# Designing a minibinder for a CRM domain-containing protein

The target is a CRM domain-containing protein from Spirochaetales.

Target sequence: MLEITSKQRKILEKAAHNLDPIVIIGQNGVTDSLVQMVLNSLKAHELIKVKFNEYKEDRAKYANDIALRTDSTLVRIIGNVAIFYKENEDPSKRKTKLSKAAK

Starting binder: DEERYRRLLREFEREARRAIRSYRRELRAYRRRVAARGEPPDERVVDRLEGEFYRRLYALADEYGERLGLPDEGYDLFLDQGLDLAQEAERQQ

Predicted complex (target, then binder):
């Protein structure tokens, strides 16, 4: 799981501003099938939005569960949408440009 | 300089609450109009209203982070506060 600075978070949130959610969490919650879908989406896009149809009280719990199970970074929860980031392991395929000088 | 931070935070919260009230009023007015026509709300209109509201919160967080002299860390802090206020308002419906 990548730790990000406030500057990096702001960069990611700006990049995510106009994205539409491509994964929707329904009534079945965080299933293995959903986790695989998020993993595939992160490999394709690195930065995605996941929409919650319900779970007003538990969004943070489920979003953190997704981040843990996909080894991705939960950037922020904004209303009923969570922003996730996972950089491509191949540096030449990375779409977002973040400073790696953390600390 | 803690006195300055507390003043900016109070000012930010007033602006954020104003934005929240405006957004909720506009959304309610839209829903009343479509209900009066016997129509379900158009999801795209709802999403646009939400987007405009979150753009306002982003802009406020940017502004107050700059005024605090911490454009990145202040942005984080103020945005989180604005989002918490918005979430609190949503629960009280």
């Amino acid at each position: 799981m990548l730790e990000i600075t406030s500057k990096q978070r702001k960069i990611l949130e700006k990049a995510a501003h106009n994205l539409d959610p491509i994964v929707i969490i329904g009534q079945n919650g965080v299933t293995d099938s959903l986790v695989q879908m998020v993993l595939n989406s992160l490999k394709a896009h690195e930065l995605i939005k996941v929409k919650f149809n319900e779970y007003k009280e538990d969004r943070a719990k489920y979003a953190n569960d997704i981040a843990l199970r996909t080894d991705s970074t939960l950037v922020r929860i904004i209303g009923n949408v969570a922003i996730f980031y996972k950089e491509n392991e191949d540096p030449s395929k990375r779409k977002t440009k973040l400073s790696k000088a953390a600390k | 300089d803690e006195e300055r931070y507390r003043r900016l935070l109070r000012e930010f919260e007033r602006e954020a609450r104003r934005a929240i009230r405006s957004y909720r009023r506009e959304l309610r007015a839209y829903r009343r109009r479509v209900a009066a026509r016997g129509e379900p709300p158009d999801e795209r209109v709802v999403d646009r209203l939400e987007g405009e509201f979150y753009r306002r919160l982003y802009a406020l967080a940017d502004e107050y982070g700059e005024r605090l002299g911490l454009p990145d860390e202040g942005y984080d802090l103020f945005l989180d506060q604005g989002l918490d206020l918005a979430q609190e308002a949503e629960r009280q419906q």

All structures and binding effects here are computed rather than measured, and may be mistaken.

## The binder's third helix

The starting binder is the first template. Its Leu79 rests against the target's Arg76, its Asp80 forms a salt bridge with that arginine, and its Gln87 has no steady partner. Is mutating Leu79 to Ser, Asp80 to Ser and Gln87 to Asp beneficial, detrimental or neutral?

It is predicted to be strongly detrimental, with no reliable placement on the target. Serine probably offers the arginine too little surface and no countercharge.

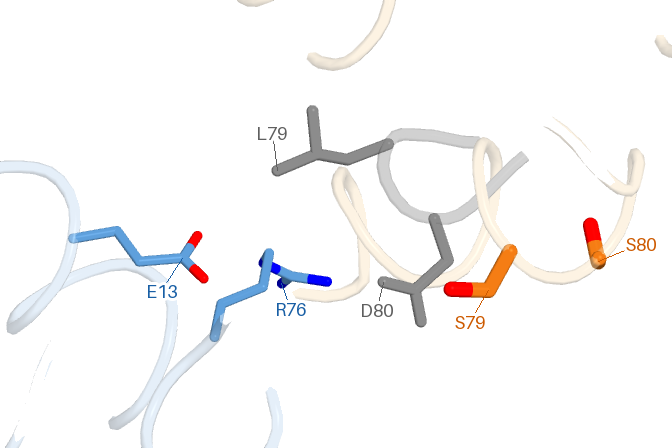
Leu79 to Ser and Asp80 to Ser, overlaid on the template pose near Glu13 and Arg76, with old side chains gray, new ones orange and target residues blue. Here and below, any dashes link polar atoms that lie close in one sampled model; the text follows the consensus of the predictions, so the two can differ.

Is binding lower or higher after Asp76 to Glu, Leu79 to Ile, Glu90 to Gly and Arg91 to Glu? On the target, Asp76 hydrogen-bonds to Ser6 and pairs with Arg9 and Arg76, Leu79 meets Arg76, Glu90 pairs with Arg59, and Arg91 grazes Glu57.

Predicted binding is much lower. Glu76 loses the bridge to the target's Arg76, Ile79 only brushes it, and positions 90 and 91 disengage. The longer acid may fit poorly between the arginines.

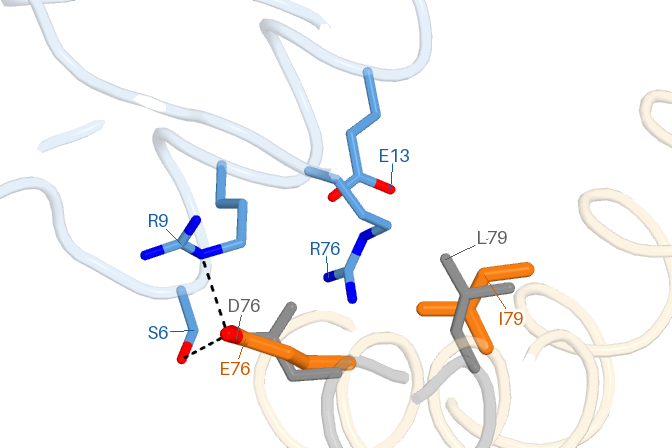
Asp76 to Glu and Leu79 to Ile beside the target's Ser6, Arg9, Glu13 and Arg76.

## Both helices and the target's central surface

Would ordering Glu50 to Ala, Gly51 to Asn, Tyr54 to His and Ala86 to Val give a better binder? Only Tyr54 has steady contacts, with the target's Ile78 and Gly79.

Yes, the prediction is better, and this becomes the template. His54 keeps Ile78, the other new residues make no steady contact, and the binder's Tyr75 now lies against the target's Glu13. These small shifts do not single out a cause.

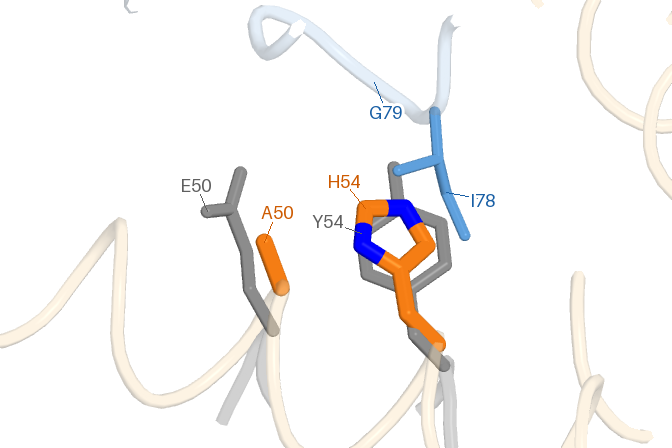
Tyr54 to His and Glu50 to Ala, with the target's Ile78 and Gly79.

Which label suits Asp47 to Pro, Tyr58 to Asn, Tyr75 to Arg and Leu79 to Tyr? Asp47 pairs with the target's Lys51, Tyr58 covers its Glu13, His17 and Ile78, and Leu79 meets its Arg76. Tyr75 lies along the target's Lys10 and Glu13, hydrogen-bonding to the latter.

Strongly detrimental, by prediction, and the docking becomes uncertain. Proline may disturb the second helix, while arginine brings positive charge to an already basic surface.

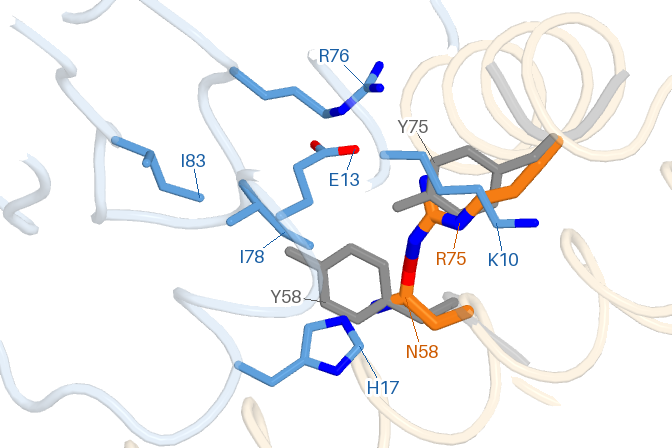
Tyr75 to Arg and Tyr58 to Asn, overlaid near the target's Lys10, Glu13, His17 and Ile78.

## The target's first helix and Arg76

Does binding rise or fall with Pro71 to Ala, Asp72 to Asn, Asp76 to Glu and Asp80 to Glu? Pro71 makes a backbone hydrogen bond to the target's Lys10, and Asp72 touches its Ser6 and Lys7. Asp76 and Asp80 share its Arg76.

Predicted binding falls steeply, leaving no dependable pose. Removing one charge and lengthening two acids may upset the polar network.

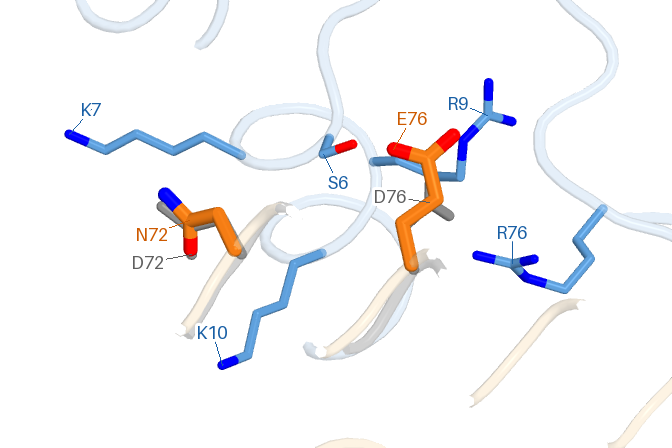
Asp72 to Asn and Asp76 to Glu, overlaid near the target's Ser6, Lys7, Arg9 and Arg76.

Is a binder with Glu73 to Gln, Asp76 to Thr and Asp80 to Glu a better order? Glu73 skims the target's Ser6, Asp76 holds its Ser6, Arg9 and Arg76, and Asp80 also bridges to Arg76.

No, it is predicted to be worse. Gln73 and Glu80 keep their partners, but Thr76 loses the hydrogen bond and salt bridges, the likeliest cost. New contacts from the binder's Arg55 to the target's His17 and Asn18 do not compensate.

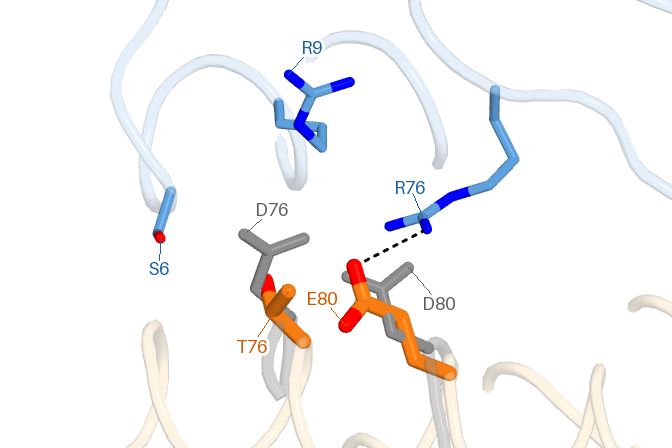
Asp76 to Thr and Asp80 to Glu beside the target's Ser6, Arg9 and Arg76.

## Around the target's Lys10 and Glu13

Are Asp47 to Gln, Tyr58 to Asp, Asp72 to Thr and Tyr75 to Trp helpful or harmful together? On the target, the aspartates touch Lys51, Ser6 and Lys7, and the tyrosines flank Glu13.

They are predicted to be very harmful, with no trustworthy complex. Asp58 may repel Glu13, and tryptophan may not reproduce Tyr75's hydrogen bond.

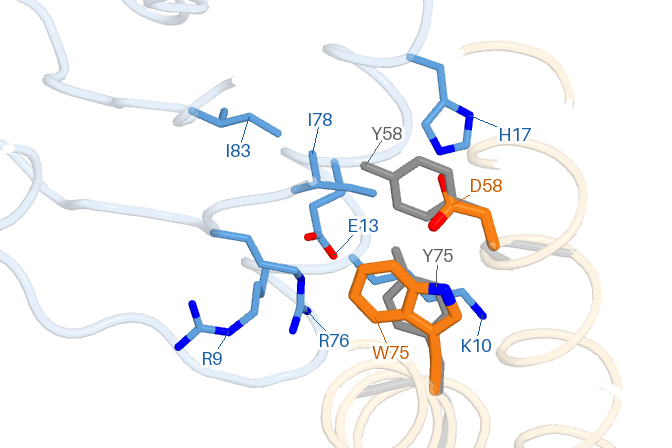
Tyr75 to Trp and Tyr58 to Asp, overlaid near the target's Lys10, Glu13 and His17.

Which way does binding move after His54 to Val, Tyr75 to Glu and Leu79 to Tyr? The old residues contact the target's Ile78, its Lys10 and Glu13, and its Arg76, respectively.

Sharply down, in the prediction, and the binder finds no clear position. Glu75 would put like charges together at Glu13, and Tyr79 may crowd the arginine.

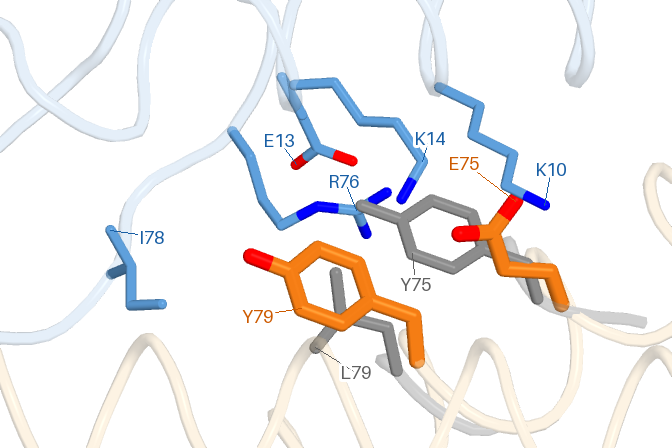
Tyr75 to Glu and Leu79 to Tyr, overlaid near the target's Lys10, Glu13 and Arg76.

Would Asp47 to Ala, Pro71 to Asp and Tyr75 to Ala be worth ordering? Asp47 pairs with the target's Lys51, while Pro71 and Tyr75 both engage its Lys10.

No, the computed result is far worse, without a credible binding mode. The alanines remove a charge and an aromatic surface, probably more than an acid near Lys10 can repay.

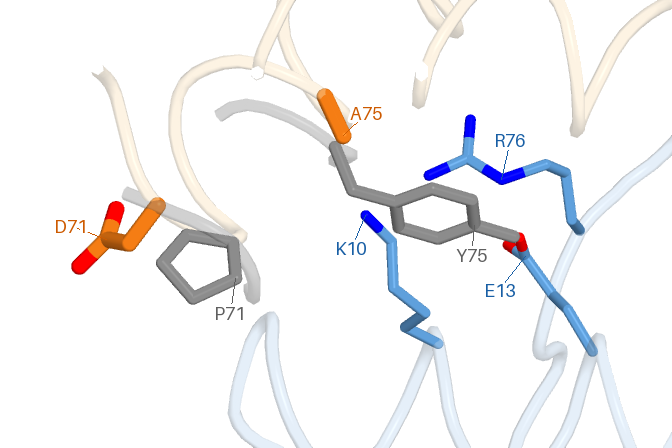
Tyr75 to Ala and Pro71 to Asp, with the target's Lys10, Glu13 and Arg76.

How would you label Glu73 to Leu, Tyr75 to Phe and Asp76 to Glu? Glu73 grazes the target's Ser6, Tyr75 hydrogen-bonds to its Glu13, and Asp76 links its Ser6, Arg9 and Arg76.

The predicted effect is strongly detrimental. Leu73 still grazes Ser6, but Phe75, lacking a hydroxyl, keeps only Lys10. Glu76 gives up Ser6 and the Arg9 salt bridge and approaches the like-charged Glu13. Even conservative mutations seem to disturb this patch.

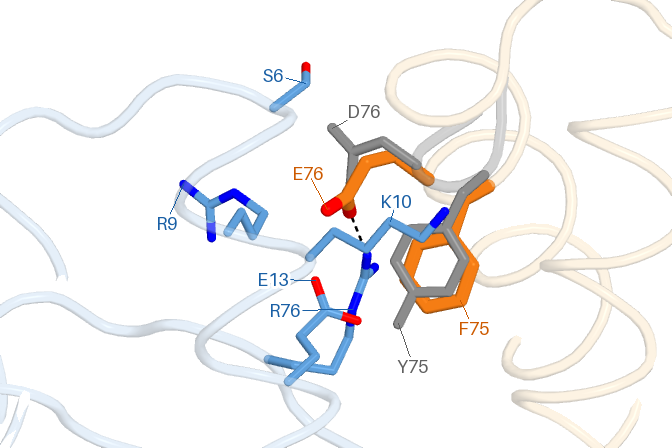
Asp76 to Glu and Tyr75 to Phe among the target's Ser6, Arg9, Lys10, Glu13 and Arg76.

## The target's strands and basic side chains

Is binding weaker or stronger with Glu43 to Lys, Glu73 to Gln and Leu83 to Pro? The glutamates lightly touch the target's Lys51 and Ser6, and Leu83 sits against its Arg76 and Ile78.

It is expected to be much weaker, with the placement unresolved. Proline probably distorts the third helix, and Lys43 may repel the target's Lys51.

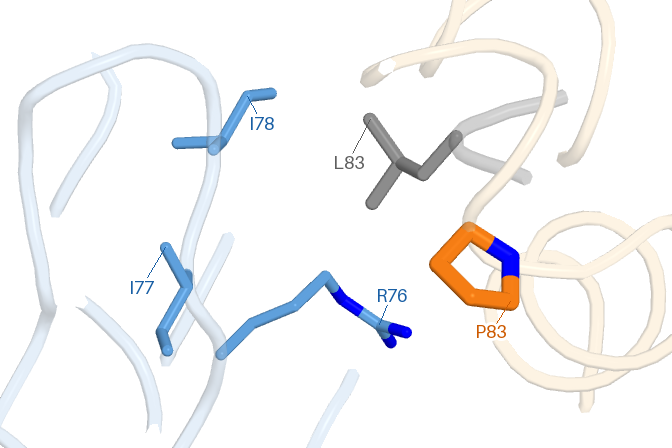
Leu83 to Pro, overlaid near the target's Arg76, Ile77 and Ile78.

Would Asp47 to Tyr, Tyr58 to Asp and Asp62 to Trp make a better binder? Asp47 pairs with the target's Lys51, Tyr58 covers its Glu13, His17 and Ile78, and Asp62 bridges its Lys10 and Lys14.

No, the prediction is far worse and yields no settled pose. Bulky neutral rings cannot form salt bridges, which likely leaves the lysines poorly matched.

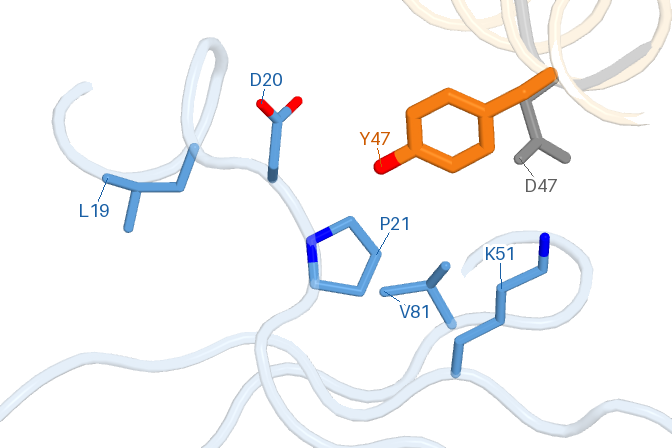
Asp47 to Tyr, overlaid near the target's Asp20, Pro21 and Lys51.

Do Glu73 to Lys, Asp76 to Asn, Asp80 to Lys and Glu90 to Gln help or hurt? Glu73 brushes the target's Ser6, both aspartates pair with its Arg76, and Glu90 has no steady partner in this template.

They are predicted to hurt badly, and the docking is unreliable. An acidic face turns positive, probably repelling the target's arginines.

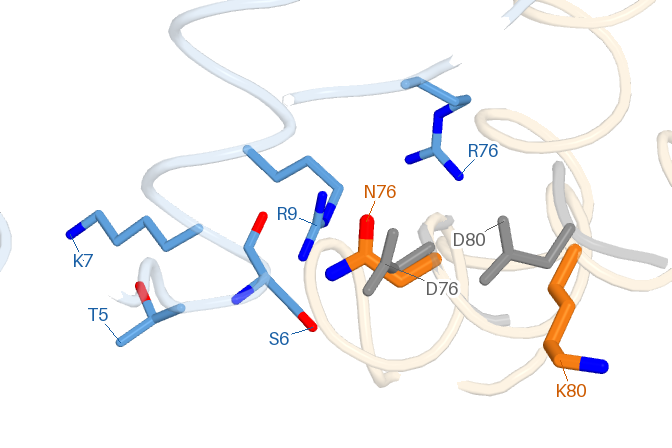
Asp76 to Asn and Asp80 to Lys, overlaid near the target's Ser6, Arg9 and Arg76.

## Around the target's Ile78

Is binding lower or higher after Tyr58 to Trp, Asp62 to Asn, Asp76 to Met and Leu83 to His? On the target, Tyr58 and Leu83 share Ile78, Asp62 pairs with Lys10 and Lys14, and Asp76 with Arg9 and Arg76.

Modelled binding is much lower. Trp58 spreads along the target's first helix, His83 hydrogen-bonds to its Ile77 backbone, and the binder's Asn51 reaches its Leu19 and Asp20. However, Asn62 and Met76 form no salt bridges, which probably outweighs these gains.

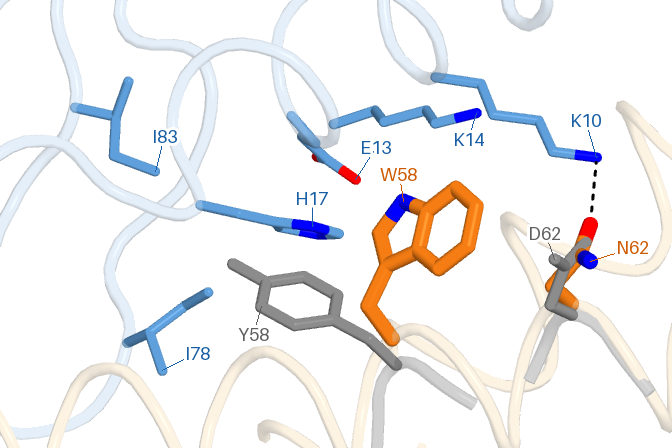
Tyr58 to Trp and Asp62 to Asn beside the target's Lys10, Glu13, Lys14 and His17.

Would ordering Glu43 to Arg, His54 to Gln and Leu79 to Ala improve on the template? Glu43 skims the target's Lys51, His54 meets its Ile78, and Leu79 its Arg76.

No, it is predicted to be far worse. Arg43 touches the target's Ile24, and Gln54 keeps Ile78 while hydrogen-bonding to Lys49, but Ala79 scarcely reaches Arg76. That lost packing, or the added positive charge, may be responsible.

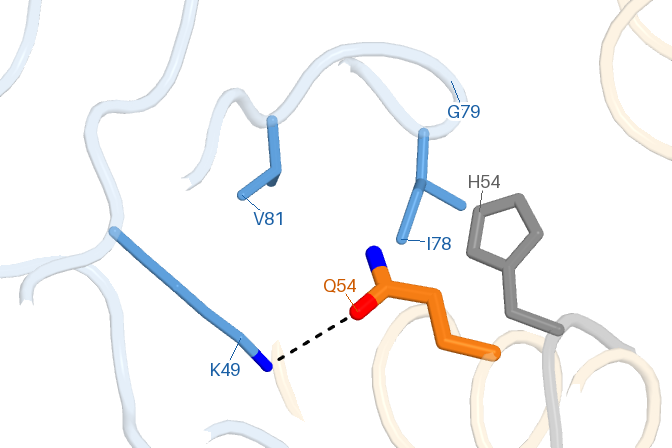
His54 to Gln beside the target's Lys49, Ile78, Gly79 and Val81.

What label fits His54 to Val, Pro71 to Tyr, Tyr75 to Glu and Glu90 to Trp? His54 touches the target's Ile78, Pro71 its Lys10, and Tyr75 its Lys10 and Glu13, while Glu90 is unengaged.

Strongly detrimental is the prediction, with no convincing arrangement. Glu75 again faces the target's Glu13, though any of these mutations could contribute.

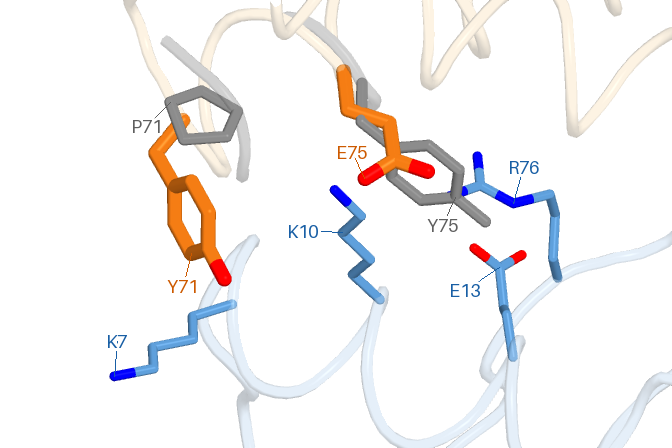
Tyr75 to Glu and Pro71 to Tyr, overlaid near the target's Lys7, Lys10 and Glu13.

Does binding go down or up with Tyr58 to Ile, Leu79 to Met and Leu83 to Ala? Tyr58 covers the target's Glu13, His17 and Ile78, both leucines touch its Arg76, and Leu83 also meets Ile78.

Predicted binding goes up, making this the template. Ile58 rests on the target's Lys14, Met79 keeps Arg76, and Ala83 makes only light contact. The binder's Asp47 gains the target's Pro21, and Asn51 hydrogen-bonds to its Asp20 and Leu19 backbone. Smaller side chains may let the helices settle closer, but those added contacts also appear in two losing steps, so they cannot alone explain the gain.

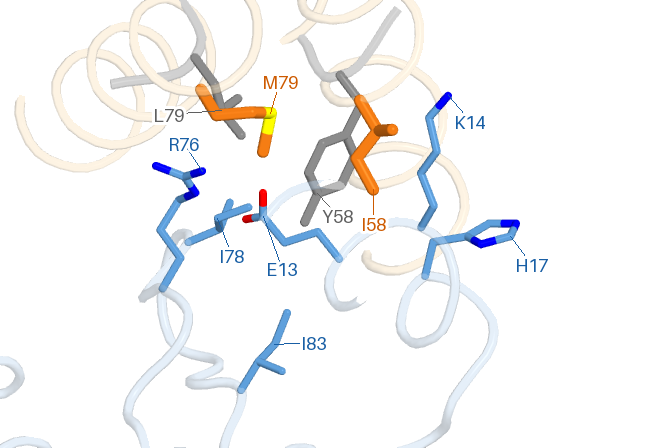
Tyr58 to Ile and Leu79 to Met among the target's Lys14, His17, Arg76 and Ile78.

Would Asp62 to Ala, Glu73 to Ser and Asp76 to Tyr give a better binder? Asp62 bridges the target's Lys10 and Lys14, Glu73 grazes its Ser6, and Asp76 holds its Ser6, Arg9 and Arg76.

No, the computed outcome is far worse. Ala62 disengages, Ser73 changes little, Tyr76 merely leans on Ser6 and Arg9, and the binder's Leu57 leaves the target's Ile78. The lost salt bridges are the likely cause.

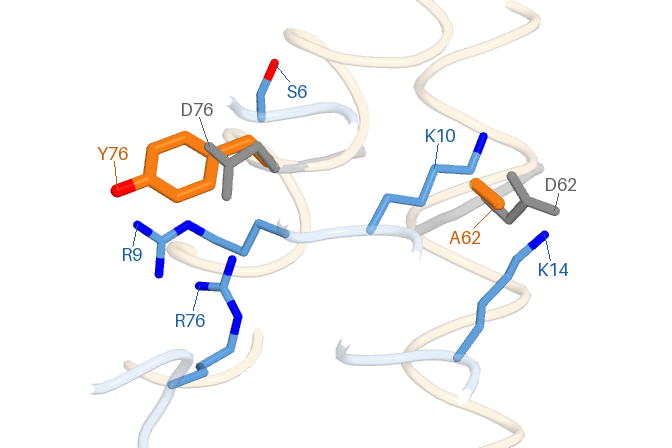
Asp76 to Tyr and Asp62 to Ala, with the target's Ser6, Arg9, Lys10, Lys14 and Arg76.

## The whole interface

The best design carries Glu50 to Ala, Gly51 to Asn, Tyr54 to His, Tyr58 to Ile, Leu79 to Met, Leu83 to Ala and Ala86 to Val. It is predicted to bind far better than the starting binder, with a confidently modelled interface.

Final binder: DEERYRRLLREFEREARRAIRSYRRELRAYRRRVAARGEPPDERVVDRLANEFHRRLIALADEYGERLGLPDEGYDLFMDQGADLVQEAERQQ

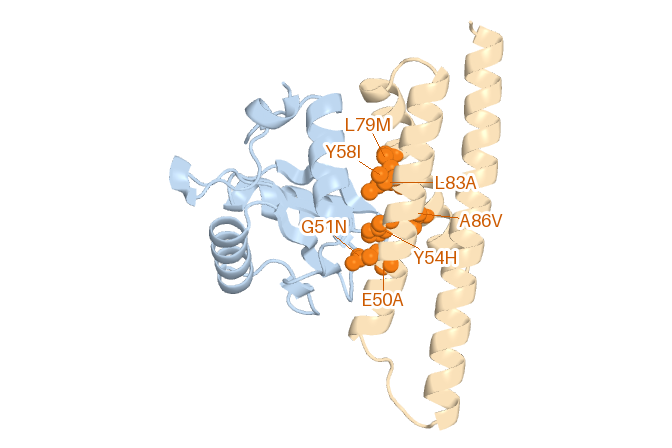
The final complex, with the target pale blue, the binder pale orange and side chains that differ from the start as orange spheres.

Every step combines mutations, so preferences at individual positions remain inferences. The predictions favor short acids facing the target's basic residues: Asp76 and Asp80 at Arg9 and Arg76, Asp62 at Lys10 and Lys14, and Asp47 at Lys51. They also favor Tyr75, with its ring against the target's Lys10 and its hydrogen bond to Glu13, alongside the binder's Pro71 and Asp72.

Moderate, uncharged side chains suit the rest: Met or Leu at 79 against the target's Arg76, Ile58 against its Lys14, His54 and Leu57 over its Ile78, and Asn51 at its Leu19 and Asp20. Position 83 can be as small as alanine.

The predictions argue against neutralizing or reversing the aspartates, lengthening Asp76, placing acids opposite the target's Glu13, shrinking position 79 to Ala or Ser, and introducing proline within the binding helices.